Engineer: The target is a phosphodiesterase from Bacteroidales.

Target sequence: MEIIAHRGFWNKESEKNTLTAIKRAIDNGYGFETDYRDNNGTIVISHNMPLGNEPTAEEIFRLYRDSGTESTLALNIKADGLQELLKDMLNTYQIKKYFLFDMSIPDTIDYILDNMNIATRHSEYEKEFPFYSQSSYVWMDCFKSEWISWGNLEEHLKSGKKVCIVSPELHRRPYKEVWNKYASFNHANLMLCTDFPMEADFFFNK

Starting minibinder: MSKLQELLMDVGSKAYADDIEKLHDYFALLKEKKWEEAAEIGIKALKEVSDDPEEVEEYEKELKEALEENKKQ

Co-folded model of the target and the binder:
């Protein structure tokens, strides 16, 4: 199970989506998920509207390249129109093991035309998976209840997808019994995005 | 996972539910396989936050048994 540190590997709330938390994720061999927005013609890391002191996407990508990590970078896209800047920076910093997700349908079309790695979402609210054939990743997100089974997850893996599961605590639900169920899931292309990356690594990878 | 590892995870998660930095320090002990130290620190921390002394006593008993079993391996 590849562990994806949700907003980095933070020790306190103020470290979320910071270079400190991302470096700690990289140093521990975790992938990481961060939130991407526009700010005055640049791309910054922020879950909410930028205040002007956020890390830049370039700083994150430089840190990734300089570390030599091969861990997965998950890019949560919070604003339309980032395609050209992200494409250029990902190429400049030679980042290949990444996926973008949470784009609007119209915004996703340009990522596809640019041959970028995207995830389609599988949740309670999607009756079908938009752009499934063009998506190399699936973001499996249980918004309200625990519905993931090996059967429905394995269908994506057999279709050649890499799968990232959203851990229940990201939605403020208990996670231990759910992780006990996921412990029987074994595949090289399976990932878990979690607020508890060290606990998850110990649980899944011992 | 071993029963020892499951018990130590349960204790740590309950003891440090509101202090993620201490939770990370605790899991660092687990990754180094410092089982006895983790059990001692985790039970002490759980006693400070728990409102269920019977549950804490049960964890302490089960950890003692699991630690002894682990030494036989």

Analyst: Every structure and binding effect here is predicted; none comes from a measurement.

Engineer: With M1I in the binder, is binding tightened or loosened?

Analyst: Seemingly neither, as modelled. Methionine and isoleucine both rest against the target's Phe203 from this terminal loop, so the starting design remains the running best.

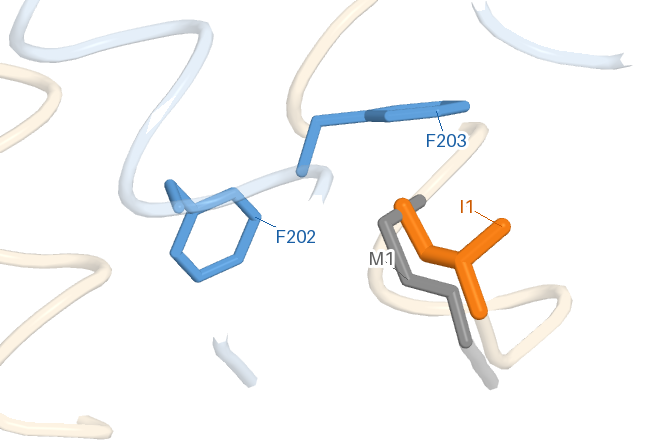
M1I near target Phe202 and Phe203, with the old side chain gray, the new one orange and target residues blue. The close-ups each come from a single predicted structure, whose polar contacts are dashed; only those that persist from model to model count as bonds in the text.

Engineer: Do S13H, L23H, A28T and W35Q together favour binding or disfavour it?

Analyst: Neither, the predictions suggest. Binder position 13 trades its hydrogen bond to target Glu199 for one to Tyr175, while the new His23 bonds to Glu199. Position 28 still only grazes target Met198, and position 35 loses target Phe202. Gains and losses may cancel, and nothing carries forward.

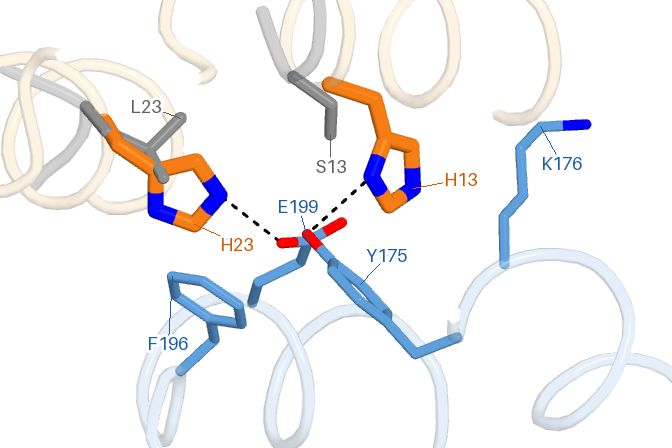
S13H and L23H with target Tyr175, Lys176, Phe196 and Glu199.

Engineer: Is L23R likely to hurt the interaction?

Analyst: No, it is predicted to help. Leucine in binder helix 2 hardly reaches the target's Phe196 and Glu199. The longer, positive arginine lies against the first, forms a salt bridge with the second and hydrogen-bonds to target Tyr175. This candidate becomes the running best.

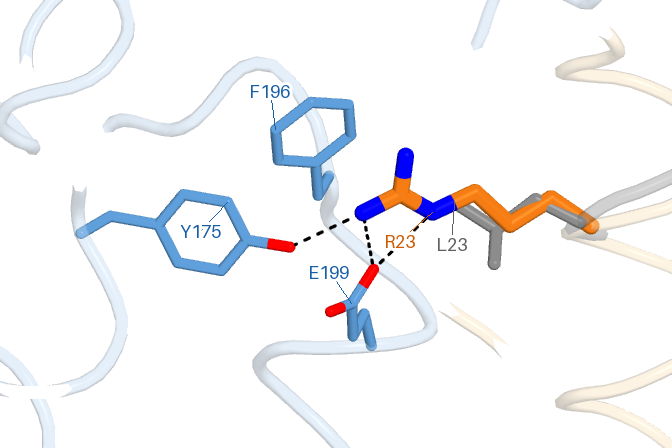
L23R with target Tyr175, Phe196 and Glu199.

Engineer: Classify I20Q as affinity-enhancing, affinity-reducing or neutral.

Analyst: Affinity-enhancing, as computed, and it carries forward. Glutamine in helix 2 keeps isoleucine's contacts with target Trp10, Asn11 and Phe196. Its amide adds a hydrogen bond to the target's Asp195 backbone, which probably explains the gain.

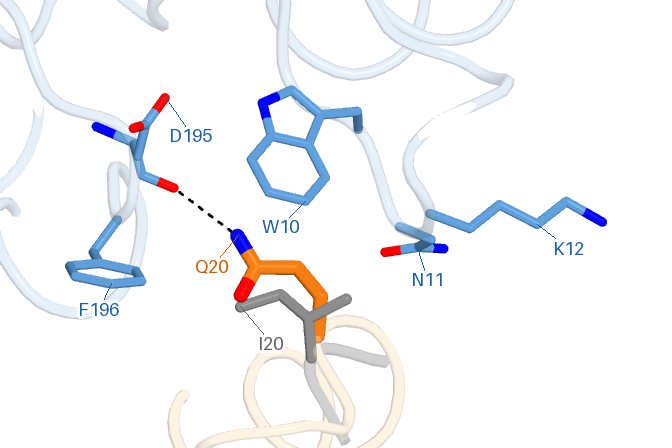
I20Q with target Trp10, Asn11, Lys12, Asp195 and Phe196.

Engineer: Does W35I tighten or loosen binding?

Analyst: Loosens it, by the look of the model. The broad tryptophan ring in helix 3 meets target Phe202, whereas isoleucine seems too small to reach. The binder keeps Trp35.

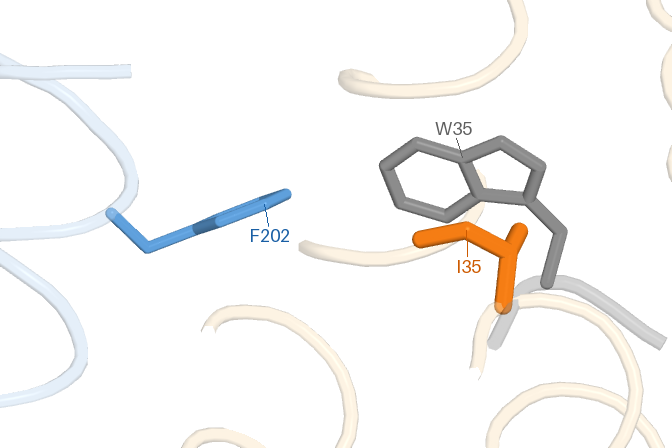
W35I beside target Phe202.

Engineer: Do M1W, Q5I, S13D and K31W favour binding or disfavour it?

Analyst: They strongly disfavour it in the prediction and are dropped. In the running best, Met1 and Gln5 touch the target's C-terminal end, Ser13 now hydrogen-bonds to target Lys176, and Lys31 pairs with target Asp201. Tryptophan cannot keep that salt bridge, but the candidate has no reliable placement, so the cause stays open.

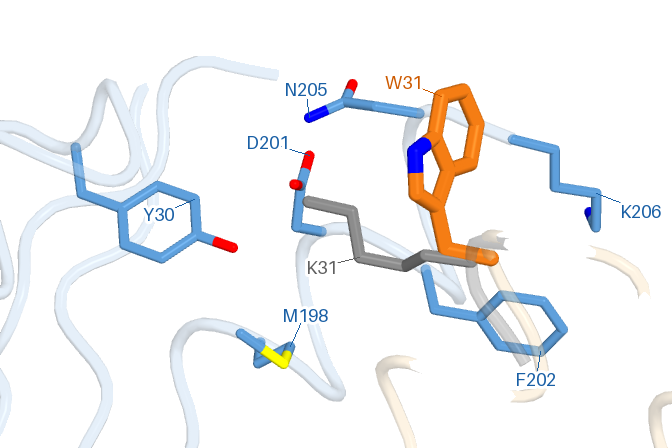
K31W, laid onto the earlier design's pose, with target Tyr30, Met198, Asp201, Phe202, Asn205 and Lys206.

Engineer: Are M1W, E21Y, H24W and K31I likely to hurt the interaction?

Analyst: Yes, the predicted harm is large, and the running best stands. Binder Glu21 and His24 normally meet target Asn11, the histidine through a hydrogen bond. Bulkier rings may fit poorly there, and isoleucine cannot bridge to target Asp201. With the pose uncertain, no single mutation can be blamed.

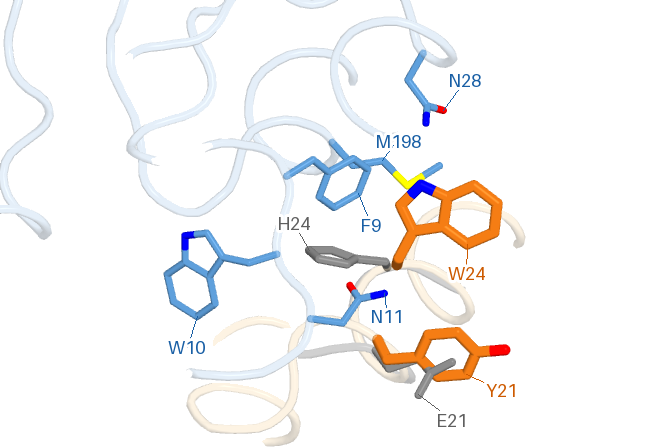
H24W and E21Y with target Phe9, Trp10, Asn11, Asn28 and Met198.

Engineer: Classify S13A as enhancing, reducing or neutral for affinity.

Analyst: Neutral, as modelled. Alanine in helix 1 gives up serine's hydrogen bond to target Lys176 and only brushes the surface, suggesting that bond contributes little. The running best is unchanged.

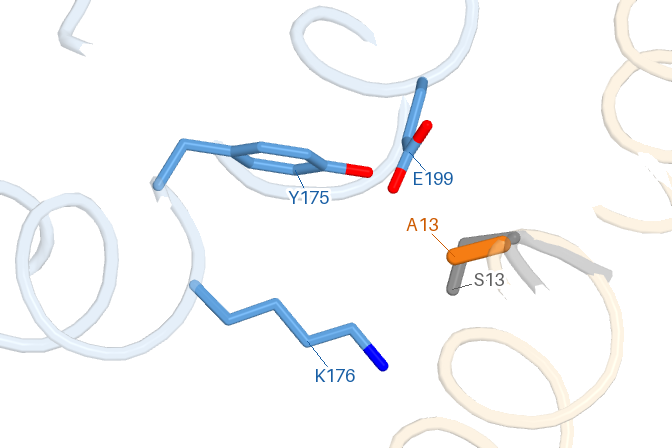
S13A with target Tyr175, Lys176 and Glu199.

Engineer: With Q5E, S13A, K33E and E58Q, is binding tightened or loosened?

Analyst: Tightened, the prediction says, and all four enter the running best. The binder's Glu5 in helix 1 and Glu33 in a loop each gain a salt bridge to target Lys206, while its Gln58 makes no lasting contact. Since S13A alone is neutral, charge pairing is a plausible cause, though neither glutamate is tested separately.

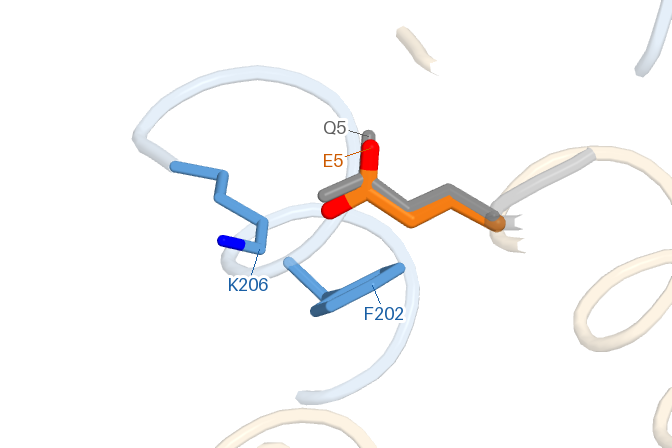
Q5E with target Phe202 and Lys206.

Engineer: Does Q20K favour binding or disfavour it?

Analyst: Disfavours it, as computed. Lysine still bonds to the target's Asp195 backbone but loses contact with its Phe196, so the hydrogen bond alone appears insufficient. Glutamine stays.

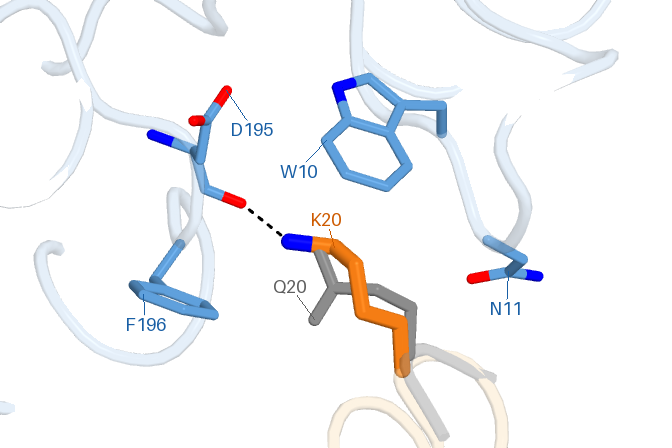
Q20K with target Trp10, Asn11, Asp195 and Phe196.

Engineer: Would E5L, G12L, H24E and L30I hurt the interaction?

Analyst: Yes, they are expected to hurt it badly, and none is kept. The mutations remove the charge that pairs with target Lys206 and the histidine that meets target Phe9 and Asn11. Either loss could matter, but no dependable pose emerges to show the new contacts.

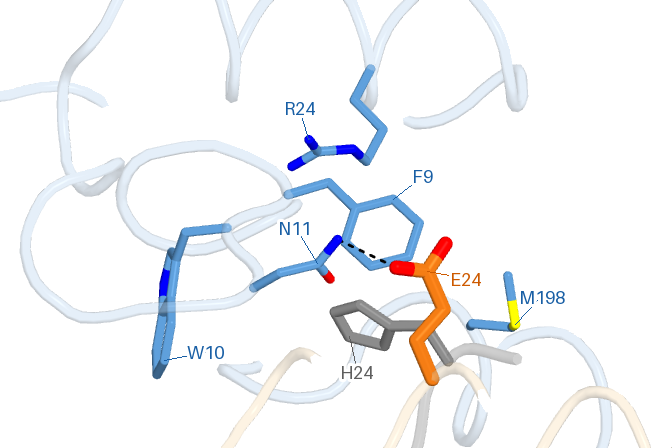
H24E with target Phe9, Trp10, Asn11, Arg24 and Met198.

Engineer: How would you classify M9I's effect on affinity?

Analyst: Affinity-reducing, by prediction. From helix 1, methionine spans target Glu199, Phe202 and Phe203, whereas the shorter, branched isoleucine reaches only Phe202. Methionine stays.

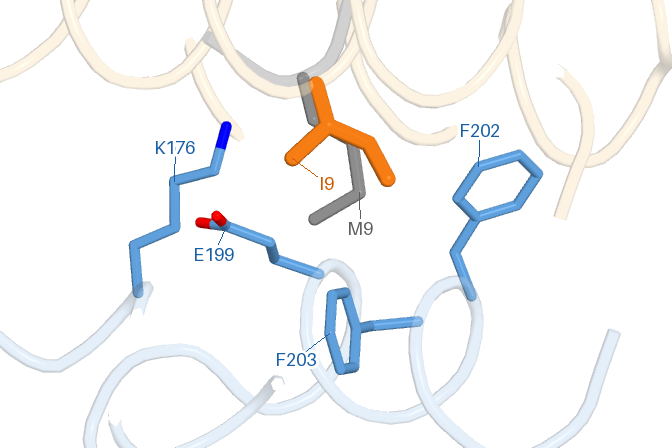
M9I with target Lys176, Glu199, Phe202 and Phe203.

Engineer: With M9V, is binding tightened or loosened?

Analyst: Loosened, judging by the model, so it is set aside. Valine is smaller still and likewise keeps target Phe202 while losing Glu199 and Phe203.

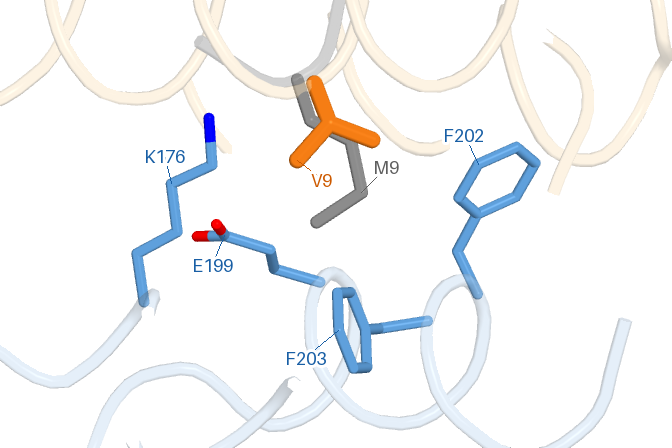
M9V with target Lys176, Glu199, Phe202 and Phe203.

Engineer: Does F27D favour binding or disfavour it?

Analyst: It is predicted to disfavour it heavily, so phenylalanine stays. That ring in helix 2 lies against target Met198 and Glu199. Aspartate probably sacrifices the packing and brings like charges together, although the candidate cannot be placed with confidence.

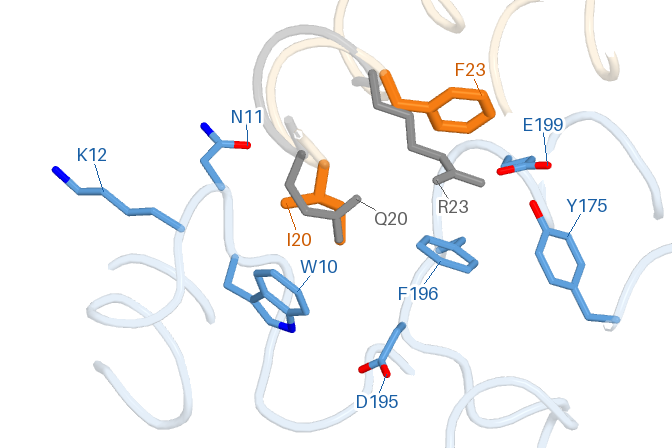
Q20I and R23F, laid onto the earlier design's pose, with target Trp10, Asn11, Lys12, Tyr175, Asp195, Phe196 and Glu199.

Engineer: That candidate comes just after one with M1L, Q20I, E21T and R23F. Do those mutations favour binding or disfavour it?

Analyst: They strongly disfavour it, as modelled, and are dropped. Nonpolar side chains at binder positions 20 and 23 cannot make the polar links to target Asp195, Tyr175 and Glu199. That may contribute, but the pose is unresolved and the mutations come together.

Engineer: Is F27D likely to hurt the interaction without any of those mutations?

Analyst: Yes, its large predicted loss comes from that mutation alone, made on the same running best.

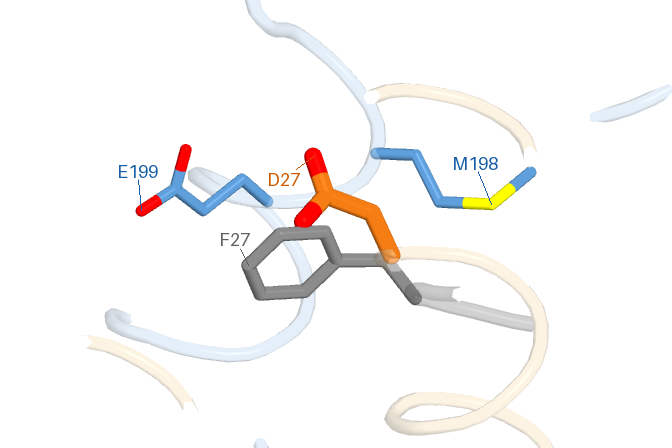
F27D with target Met198 and Glu199.

Engineer: Classify M9L as affinity-enhancing, affinity-reducing or neutral.

Analyst: Affinity-reducing, as computed, and it is not kept. Leucine also retains only target Phe202. All three branched replacements fall short, suggesting that methionine's reach and flexibility matter beyond hydrophobicity.

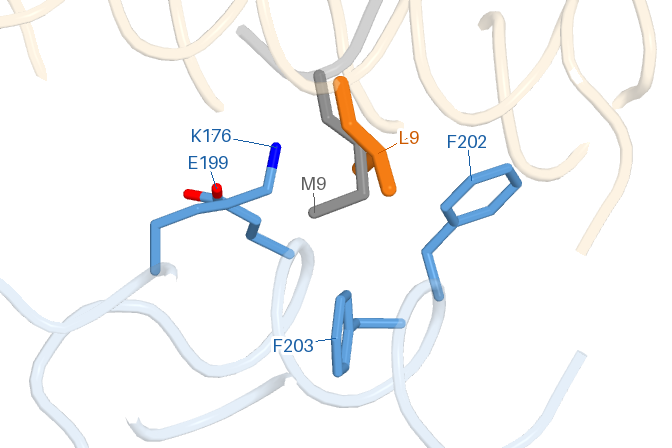
M9L with target Lys176, Glu199, Phe202 and Phe203.

Engineer: With D10Q, is binding tightened or loosened?

Analyst: Loosened, going by the prediction. Aspartate in helix 1 forms a salt bridge with target Lys176, which neutral glutamine only skims. The charge seems useful, and aspartate stays.

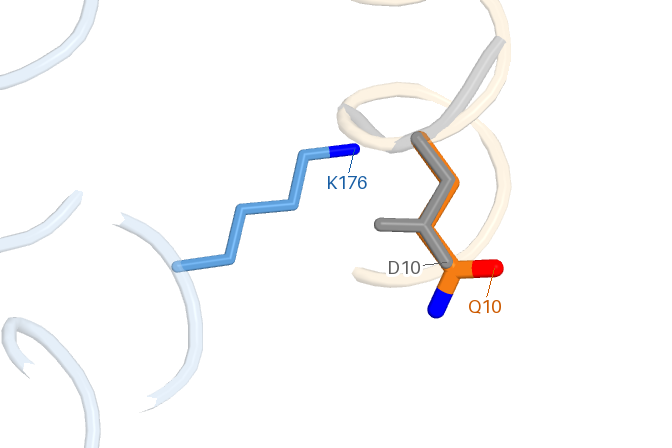
D10Q beside target Lys176.

Engineer: Do A13L, Q20F, H24E and F27Y favour binding or disfavour it?

Analyst: They sharply disfavour it in the model, and the binder shifts. Its Phe20 lacks the bond to target Asp195, and its Glu24 leaves target Phe9 and Asn11 for Met198. The new Leu13 rests on target Glu199 and Tyr27 hydrogen-bonds to it, apparently without compensating. Individual effects cannot be separated, and the running best stands.

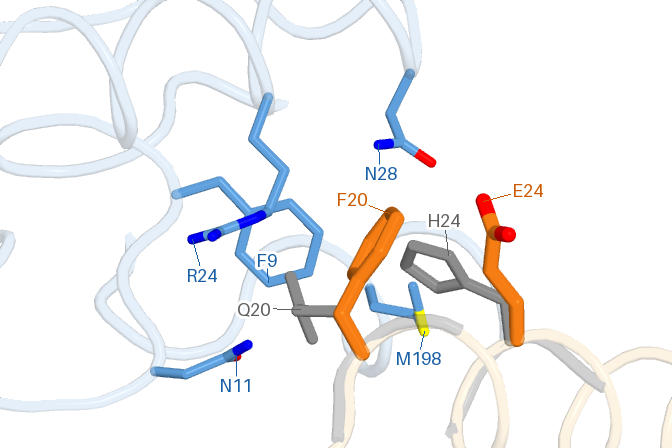
Q20F and H24E, with the old binder laid onto the new pose, near target Phe9, Asn11, Arg24, Asn28 and Met198.

Engineer: Which design is best overall?

Analyst: The one carrying Q5E, S13A, I20Q, L23R, K33E and E58Q. It is predicted to bind far better than the start, with a confidently modelled interface.

Final sequence: MSKLEELLMDVGAKAYADDQEKRHDYFALLKEEKWEEAAEIGIKALKEVSDDPEEVEQYEKELKEALEENKKQ

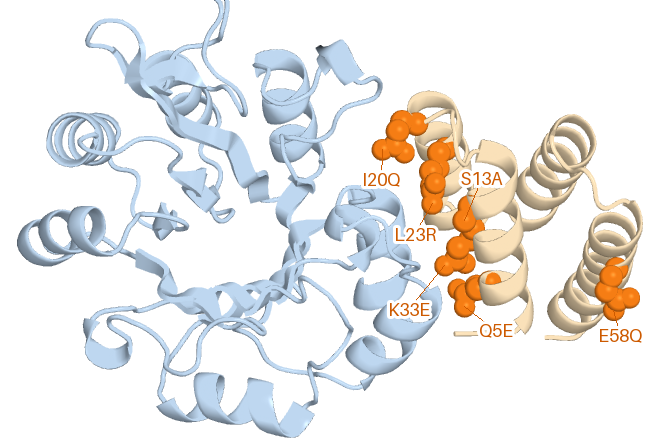
The whole final complex, with the target pale blue, the binder pale orange and side chains that differ from the start as orange spheres.

Engineer: What does this target want from a binder?

Analyst: The predictions favour hydrophobic cover over the target helix bearing Met198, Phe202 and Phe203, supplied by a long, flexible methionine at binder position 9 and aromatic rings at 27 and 35.

Around that patch they favour matched polar groups: glutamine at 20 for the target's Asp195 backbone and Phe196, arginine at 23 for its Tyr175 and Glu199, and aspartate at 10 for its Lys176. Glutamates at 5 and 33 facing target Lys206, histidine at 24 facing Asn11 and lysine at 31 facing Asp201 also look useful, though that evidence comes only from combined mutations.

They tolerate isoleucine at 1 and alanine at 13, but argue against branched aliphatic residues at 9, losing the charge at 10, lysine at 20, aspartate at 27 and isoleucine at 35.